Antibody Fv design against a Ner winged helix-turn-helix protein

The target is a Ner winged helix-turn-helix DNA-binding domain-containing protein from Azospirillum, possibly just one domain of it: MAKPVVPLDPADRRDWVISALRRKGSSMRQIAFQIGVCPQAVAQALHLPSARIEAALAEKLELAVQDLFPERYRADGTRLCRTRLPDRKAA

The starting Fv, numbered sequentially along each chain, is: VH: EVKLVESGGGLVQPGGSLRLACATSGFTFKDSRMSWVRQPPGKALEWLGFILGKIGKYTTEYSASVKGRFTISRDNSQSSLYLQMNTLRAEDSATYYCAREDLPKDDLFDYWGQGTLVTVSA VL: DIVMTQSPSSLAVSAGEKVTMNCKSSQSLLDDVYGDNYLAWYQQKPGQSPKLLIYWASTRASGVPDRFTGSGSGTDFALTISSVQAEDLAVYYCKQQGLLSTFGGGTKLEIK

Folding the sequences together gives this model.
């Protein structure tokens, strides 16, 4: 009974993710830094599908990616959405 | 406590190769983004590149000055970071530092080793 | 590439004086989502590794005396030492702390 219930509403899910990352000693900026994308890309992954960022968030939160973004994945983990290119511009 | 110790520096001829190591302890190495930075004697610091941690799939990026000649790698089982330097030039003479780069937090900082000297001369 | 330009390249002052050194970036370092500037200051004393002084442009790192103050936003930043002490002899570097790192050329502070 310890499986978290992730909100489906985008704004509620954003707040939930921010709070859950804090409990893991992390943040959306830390995720961006650790995967080499700009911070805006991680914030936008809650609105604009990005397979790479979704996987990184799920891994950090110790969740299956389909439990974190059920509208973007089938129950077996098969992705339903097109992936945008990651925002990892080198200067 | 966090410790980073560079080794493998020395004298090498132009066109030669050298491999630097950075032994680490006191943090979860596999999760950390690691960087190499160098400083020629009497000159400014120059960032060389990074290697990402586990969630970044250990991807590397390099500065233009060393791309194609230097390779950053890691051995997570030994908590060690490496810099393979090929086709060395006189301008590569510097003290080389390894660093754990992170976004600043109240209880976490950038950590730097003491450096290892590389001298490239004929 | 982001270019970091520091000025002056060196300066000398008497102990107790106030000093200000500047850092300019070729692009804005302000993150408009989080409201922070990705700018850090490092102190490197002779023969030592660099030490973080300031991050987010104005936040002092742990153990850094309050005489060190970082300021500025966007492209223009400054480090101020309100009353210089002999132990402040060092080269000071600014660094942009985004995806890739870029250091400025440094400002050497000498105490007369």
């Amino acid at each position: 009974m310890a499986k978290p219930v992730v909100p489906l509403d985008p704004a509620d899910r954003r707040d939930w993710v921010i709070s859950a990352l804090r409990r893991k000693g992390s943040s959306m900026r830390q995720i961006a830094f650790q995967i080499g994308v700009c911070p805006q890309a991680v914030a936008q992954a809650l609105h604009l599908p990005s397979a790479r960022i979704e996987a990184a968030l799920a891994e950090k939160l110790e969740l299956a990616v389909q439990d974190l973004f059920p509208e973007r994945y089938r129950a077996d983990g098969t992705r339903l959405c097109r992936t945008r290119l990651p925002d990892r511009k080198a200067a | 406590e966090v410790k980073l110790v560079e080794s493998g520096g020395g004298l090498v001829q132009p066109g030669g190769s050298l491999r630097l190591a950075c032994a680490t302890s006191g943090f979860t190495f596999k999760d950390s983004r690691m960087s190499w930075v160098r400083q020629p004697p009497g000159k400014a610091l120059e960032w060389l590149g990074f290697i990402l941690g586990k969630i970044g799939k250990y991807t590397t990026e390099y500065s233009a000055s060393v791309k194609g000649r230097f390779t950053i790698s890691r051995d997570n089982s030994q908590s060690s970071l490496y810099l393979q330097m090929n086709t060395l030039r006189a301008e590569d003479s510097a003290t080389y530092y390894c660093a754990r780069e992170d976004l600043p937090k109240d209880d976490l900082f950038d950590y730097w080793g003491q450096g290892t000297l590389v001298t490239v001369s004929a | 590439d982001i270019v970091m330009t520091q000025s002056p390249s060196s300066l000398a002052v008497s102990a107790g004086e106030k000093v200000t050194m500047n850092c300019k970036s070729s692009q804005s370092l302000l993150d408009d989502v989080y409201g922070d500037n990705y700018l850090a200051w490092y102190q490197q004393k002779p023969g030592q590794s660099p030490k973080l002084l300031i991050y987010w442009a104005s936040t002092r790192a742990s153990g850094v005396p309050d005489r060190f103050t970082g300021s500025g936003s966007g492209t223009d930043f400054a480090l101020t030492i309100s009353s210089v002490q002999a132990e402040d002899l060092a080269v000071y570097y600014c660094k942009q702390q985004g995806l890739l790192s870029t250091f400025g050329g440094g400002t050497k502070l000498e105490i007369k």

All structures here are computed, and the effects on binding are judged from their interfaces rather than measured.

Step 1 applies heavy R33V+G56S to the starting design, our first template. Heavy Arg33, in CDR-H1, lies against target Phe33 and hydrogen bonds to its backbone, while heavy Gly56, in CDR-H2, grazes target Gln34 and Ile35. The variant, modelled in complex with the target, is seemingly a weaker binder, and the template stays. No reliable pose emerges, so the new contacts are unknown. Valine has neither the reach nor the side-chain hydrogen bond donors of arginine, which may account for the loss, though the serine could also contribute.

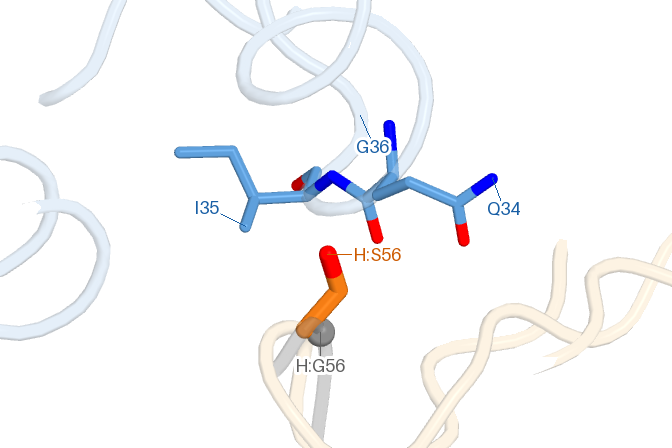
Heavy G56S laid onto the template's pose near target Gln34, Ile35 and Gly36, with the old residue gray, the new one orange and the target's residues blue. In every panel, a dashed line is a polar contact in that particular model; the text goes by what most predictions agree on, which may be fewer bonds.

Step 2 makes light W56Q+G98L. Light Trp56, in CDR-L2, rests against target Arg29, and light Gly98, in CDR-L3, just brushes target Phe33. The binder with this pair is predicted to underperform the template and is set aside. Its placement on the target is uncertain. An indole ring offers arginine a broad, electron-rich face that glutamine lacks, a plausible cost, but the effect of the leucine cannot be separated from it.

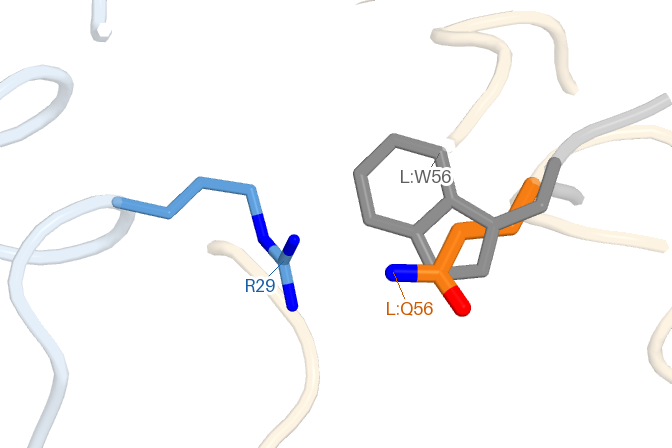
Light W56Q beside target Arg29.

Step 3 combines heavy K54Y + light Y34H. Heavy Lys54, in CDR-H2, forms a salt bridge with target Glu59, and light Tyr34, in CDR-L1, is another aromatic side chain against target Arg29. Our model estimates that the pair diminishes binding, so we keep the template. The complex has no dependable pose. Tyrosine cannot supply the charge for the salt bridge, and histidine gives the arginine a smaller, less electron-rich ring, so either substitution could be responsible.

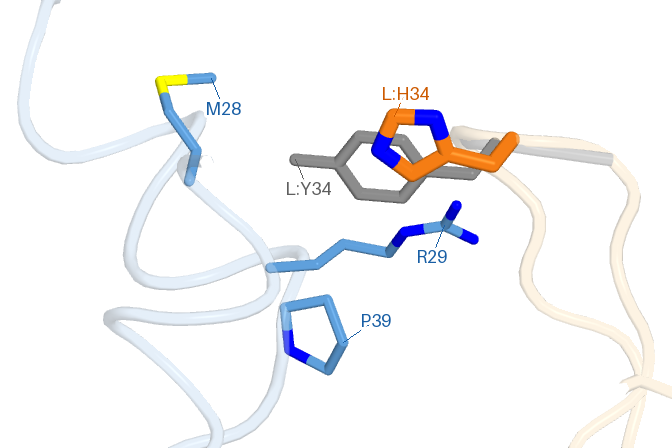
Light Y34H laid onto the template's pose, with target Met28, Arg29 and Pro39.

Step 4 tries heavy D31E + light Y34H. Heavy Asp31, in CDR-H1, has only a glancing contact with target Gln34, and light Tyr34 sits against target Arg29 as before. Modelled with the target, this variant appears to bind more weakly and is dropped. Again the pose is unresolved. Since the heavy substitution is conservative and peripheral, and light Y34H is shared with step 3, suspicion falls on the histidine, although it has not been tested alone.

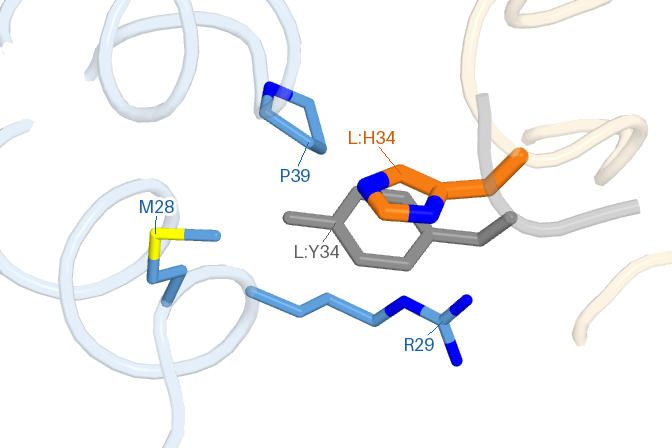
Light Y34H among target Met28, Arg29 and Pro39.

Step 5 is light Q97H, in CDR-L3, where the glutamine makes no consistent contact with the target. The binder with Q97H is predicted to outbind the template and replaces it. Light His97 only grazes target Phe33, while on the other chain heavy Ile55 picks up target Ala56. These contacts do little to explain the gain. The ring may act indirectly, by adjusting how the loops sit.

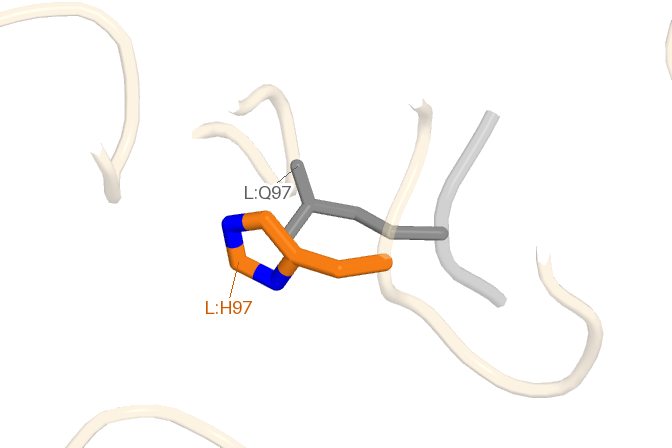
Light Q97H, with no target residue near enough to be drawn.

Step 6 makes heavy L103Y in CDR-H3. Heavy Leu103 nestles against Arg29, Gln30 and Phe33 on a target helix and has a backbone hydrogen bond with Gln30. Our model estimates that L103Y reduces binding, and the leucine is retained. The variant cannot be placed with confidence. A likely reading is that leucine already fits this patch closely, and that a longer, rigid ring pushes the loop away from the helix.

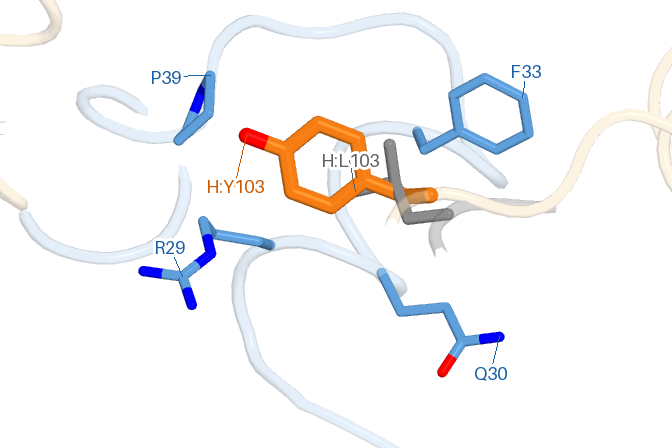
Heavy L103Y with target Arg29, Gln30, Phe33 and Pro39.

Step 7 pairs heavy L52I + light D31K. Heavy Leu52, in CDR-H2, contacts target Gln34 and Ile35, and in this template light Asp31, in CDR-L1, forms a salt bridge with target Arg29. The modelled variant is seemingly a much weaker binder and is discarded. It yields no trustworthy pose. Lysine would put a positive charge where a negative one faced the arginine, the more obvious liability, but the branching of isoleucine close to the backbone might also disturb the heavy-chain packing.

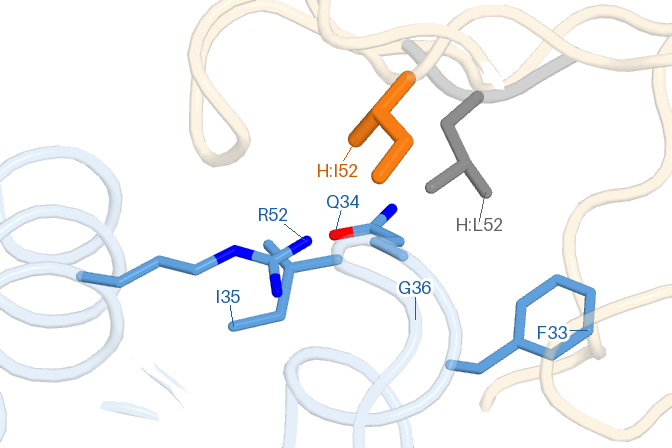
Heavy L52I with target Phe33, Gln34, Ile35, Gly36 and Arg52.

Step 8 returns to light Trp56, the ring against target Arg29, with W56E alone. The binder with W56E is predicted to fall far short of the template, which is unchanged. No convincing pose is found, even though glutamate could in principle pair with arginine. Together with the glutamine in step 2, this suggests that the position needs a large aromatic surface, and that a complementary charge does not make up for losing it.

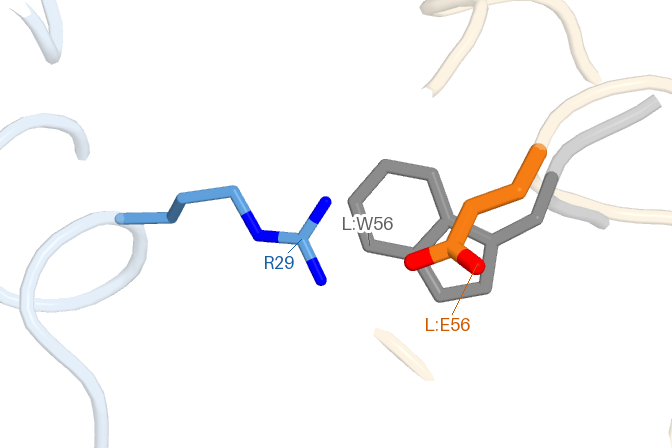
Light W56E laid onto the template's pose next to target Arg29.

Step 9 makes light Y38E+H97A. In this template light Tyr38, in CDR-L1, lightly touches target Arg29 and Pro39, and light His97 skims target Phe33. Our model estimates that the pair sharply diminishes binding, so neither is carried forward. The binding geometry is undetermined. Such faint contacts hardly explain so large a drop. The two rings may help to shape the light-chain surface, but their shares cannot be told apart here.

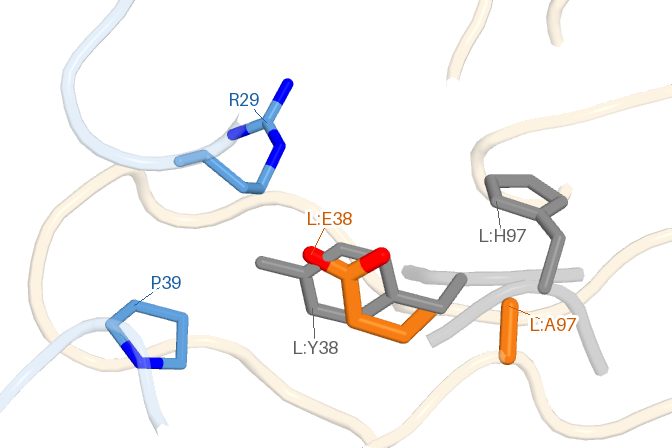
Light Y38E+H97A with target Arg29 and Pro39.

Step 10 applies heavy G56N+P104D. Heavy Gly56 is at the edge of target Gln34 and Ile35, and heavy Pro104, in CDR-H3, makes marginal contact with target Gln30. In the modelled complex the variant looks a far weaker binder, and the template stands. There is no settled pose to inspect. Glycine allows backbone angles that most residues disfavor and proline restricts them, so altered loop shape is one possibility. Crowding at heavy position 56 is another, and would also fit step 1.

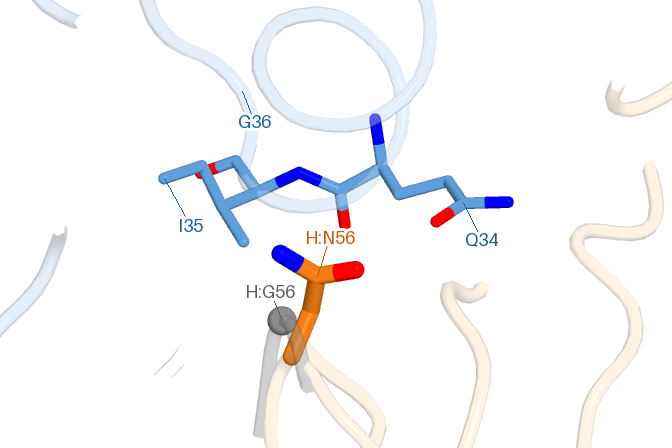
Heavy G56N laid onto the template's pose near target Gln34, Ile35 and Gly36.

Step 11 introduces light V33F+G98Y. Light Val33, in CDR-L1, has no lasting target contact in this template, and light Gly98 only skims target Phe33. The binder with both substitutions is expected to outbind the template and takes its place. Light Phe33 now lies against target Gln40 and Ala43, while light Tyr98 rests on target Pro39 and hydrogen bonds to Gln40. The rings seem to reach a patch where a target loop meets a helix, which the small residues left underused.

Other contacts shift too. Heavy Glu101 meets target Phe33, light Tyr38 gains a hydrogen bond to target Arg29, and heavy Ile55 trades target Ala56 for Ile31. Heavy Leu103 loses its backbone hydrogen bond, and light Leu99 leaves target Gly36. This step alone cannot divide the credit between the rings.

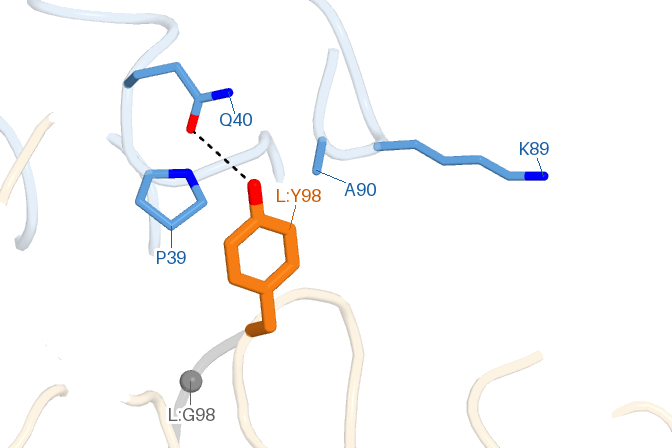
Light G98Y with target Pro39, Gln40, Lys89 and Ala90.

Step 12 makes light Y98V, replacing the tyrosine that covers target Pro39 and hydrogen bonds to Gln40. Our model estimates that Y98V weakens binding, so the tyrosine stays. Valine makes no stable target contact. The heavy Glu101 contact and the light Tyr38 hydrogen bond disappear, although heavy Leu103 recovers its backbone bond. This isolates a contribution from light Tyr98, probably because a ring suits the proline and the polar tip can engage the glutamine. The leucine tried in step 2 offers neither feature.

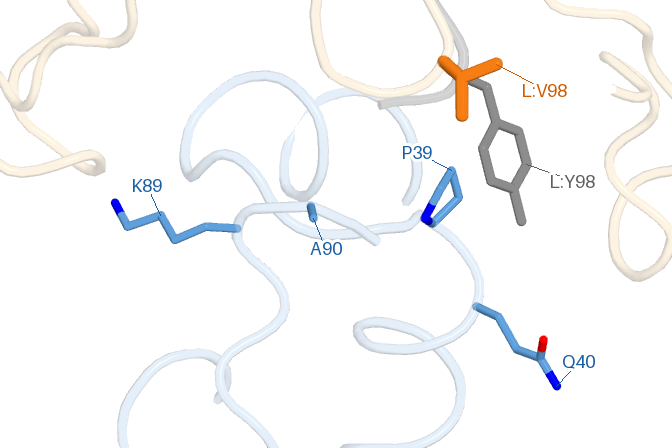
Light Y98V with target Pro39, Gln40, Lys89 and Ala90.

Step 13 makes heavy I55L+P104S. Heavy Ile55, in CDR-H2, sits among target Ile31, Gln34, Ile35 and Glu59, while heavy Pro104 now has no regular target contact. The variant, modelled with the target, is seemingly a stronger binder and becomes the template. Heavy Leu55 keeps the isoleucine's partners and adds target Ala56. Heavy Ser104 grazes target Gln30, and the neighboring heavy Leu103 regains its backbone hydrogen bond to that residue. Leucine may fit better into this largely nonpolar patch between target helices, and serine may let CDR-H3 relax, but neither is tested separately.

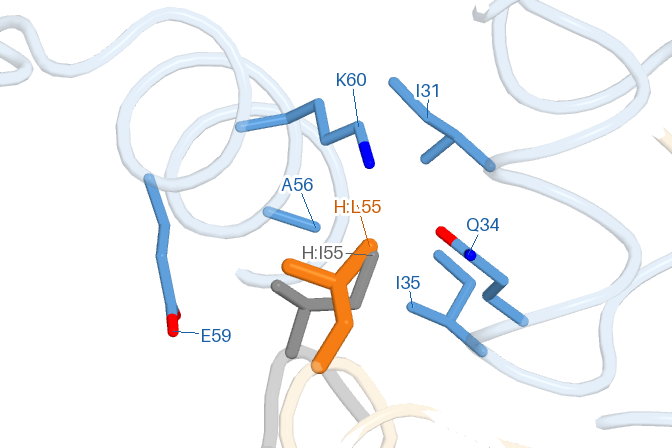
Heavy I55L with target Ile31, Gln34, Ile35, Ala56, Glu59 and Lys60.

Step 14 combines heavy D107E + light Y38L. Heavy Asp107, in CDR-H3, makes no steady contact with the target, whereas light Tyr38 hydrogen bonds to target Arg29 and leans on Pro39. The binder with this pair is predicted to underperform the template by a wide margin and is not kept. Heavy Glu107 likewise has no steady contact, and light Leu38 touches both of the tyrosine's partners but cannot make its hydrogen bond. CDR-L1 rearranges its contacts: light Phe33 and Tyr34 lose target Gln40, light Phe33 meets target Arg14, and light Asp31 bridges to target Arg29 and touches Pro39. The new contacts apparently fail to compensate for the lost ones.

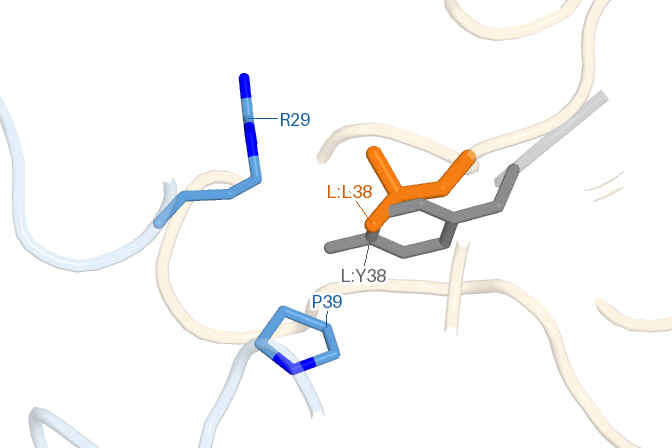
Light Y38L with target Arg29 and Pro39.

Step 15 tries heavy G56A + light Y98A. Heavy Gly56 still borders target Gln34 and Ile35, and light Tyr98 lies over target Cys38 and Pro39 with its hydrogen bond to Gln40. Our model estimates that the pair greatly diminishes binding, and we stay with the template. No credible pose results. Losing the tyrosine is a likely cost, given step 12. Serine, asparagine and alanine at heavy position 56 have also all appeared in variants predicted to be weaker, though always alongside another substitution.

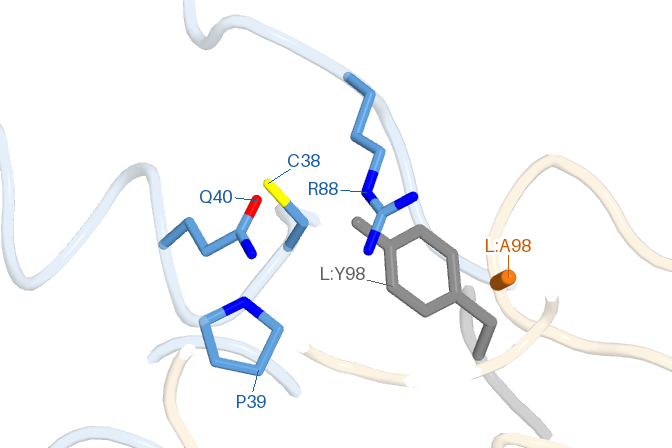
Light Y98A with target Cys38, Pro39, Gln40 and Arg88.

Step 16 tests heavy D107E by itself, at the CDR-H3 aspartate that has no consistent target partner. The modelled variant is seemingly about equal as a binder, so the template is retained. The glutamate finds no partner either, and heavy Leu103 loses its contact with target Phe33 at no evident cost. This points to light Y38L as the main cause of the drop in step 14. With the glutamate of step 9 in mind, light position 38 appears to want both the ring and the hydroxyl of tyrosine.

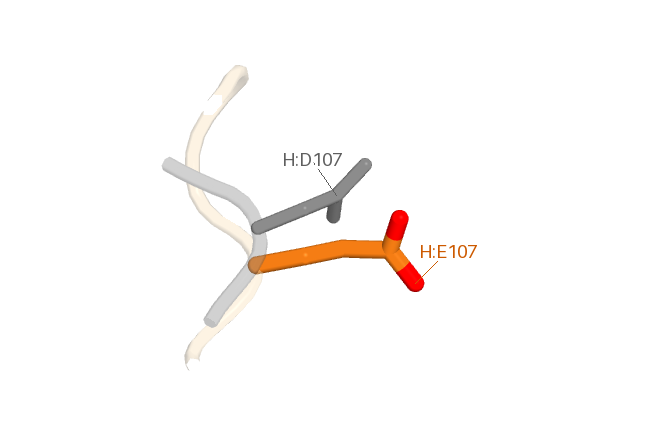
Heavy D107E, with no target residue within drawing range.

The best design overall is the template from step 13, carrying heavy I55L+P104S and light V33F+Q97H+G98Y. It has a confidently modelled interface and is predicted to bind far better than the starting design.

Its sequence is: VH: EVKLVESGGGLVQPGGSLRLACATSGFTFKDSRMSWVRQPPGKALEWLGFILGKLGKYTTEYSASVKGRFTISRDNSQSSLYLQMNTLRAEDSATYYCAREDLSKDDLFDYWGQGTLVTVSA VL: DIVMTQSPSSLAVSAGEKVTMNCKSSQSLLDDFYGDNYLAWYQQKPGQSPKLLIYWASTRASGVPDRFTGSGSGTDFALTISSVQAEDLAVYYCKQHYLLSTFGGGTKLEIK

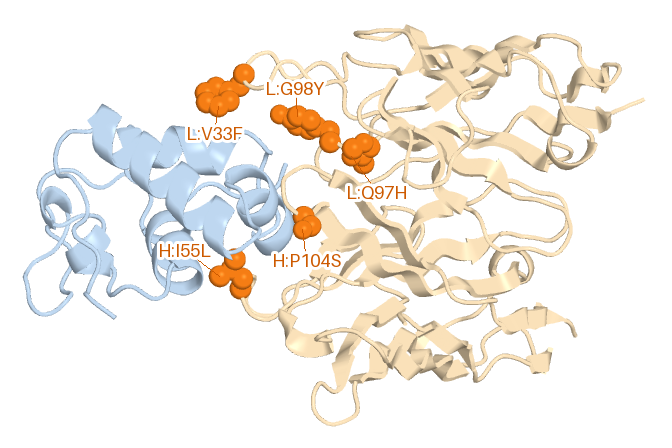
The whole final complex, with the target pale blue, the binder pale orange and the side chains that differ from the start as orange spheres.

The predictions favor a binder that surrounds target Arg29 with aromatic rings and an acid: light Trp56 and Tyr34 for packing, light Tyr38 for a hydrogen bond and light Asp36 for a salt bridge. They also favor rings on the stretch from target Cys38 to Ala43, where light Tyr98 covers Pro39 and bonds to Gln40, and light Phe33 lies against Gln40 and Ala43. Light His97 is favored too, for reasons its contacts leave unclear.

On the heavy side, the preferred model uses leucines for packing: Leu103 against target Arg29 and Phe33, Leu52 against target Gln34 to Gly36, and Leu55 among target Ile31, Ile35 and Ala56. Heavy Arg33 holds the backbone of target Phe33. Target Glu59 pairs with a lysine, now heavy Lys57 in place of the original Lys54.

The clearest things to avoid, by these predictions, are an acid in place of light Trp56, an aliphatic side chain at light position 38 or 98, and a bulky ring at heavy position 103. On weaker evidence from paired substitutions, they also argue against replacing heavy Arg33, heavy Gly56 or light Tyr34, and against putting a positive charge near target Arg29.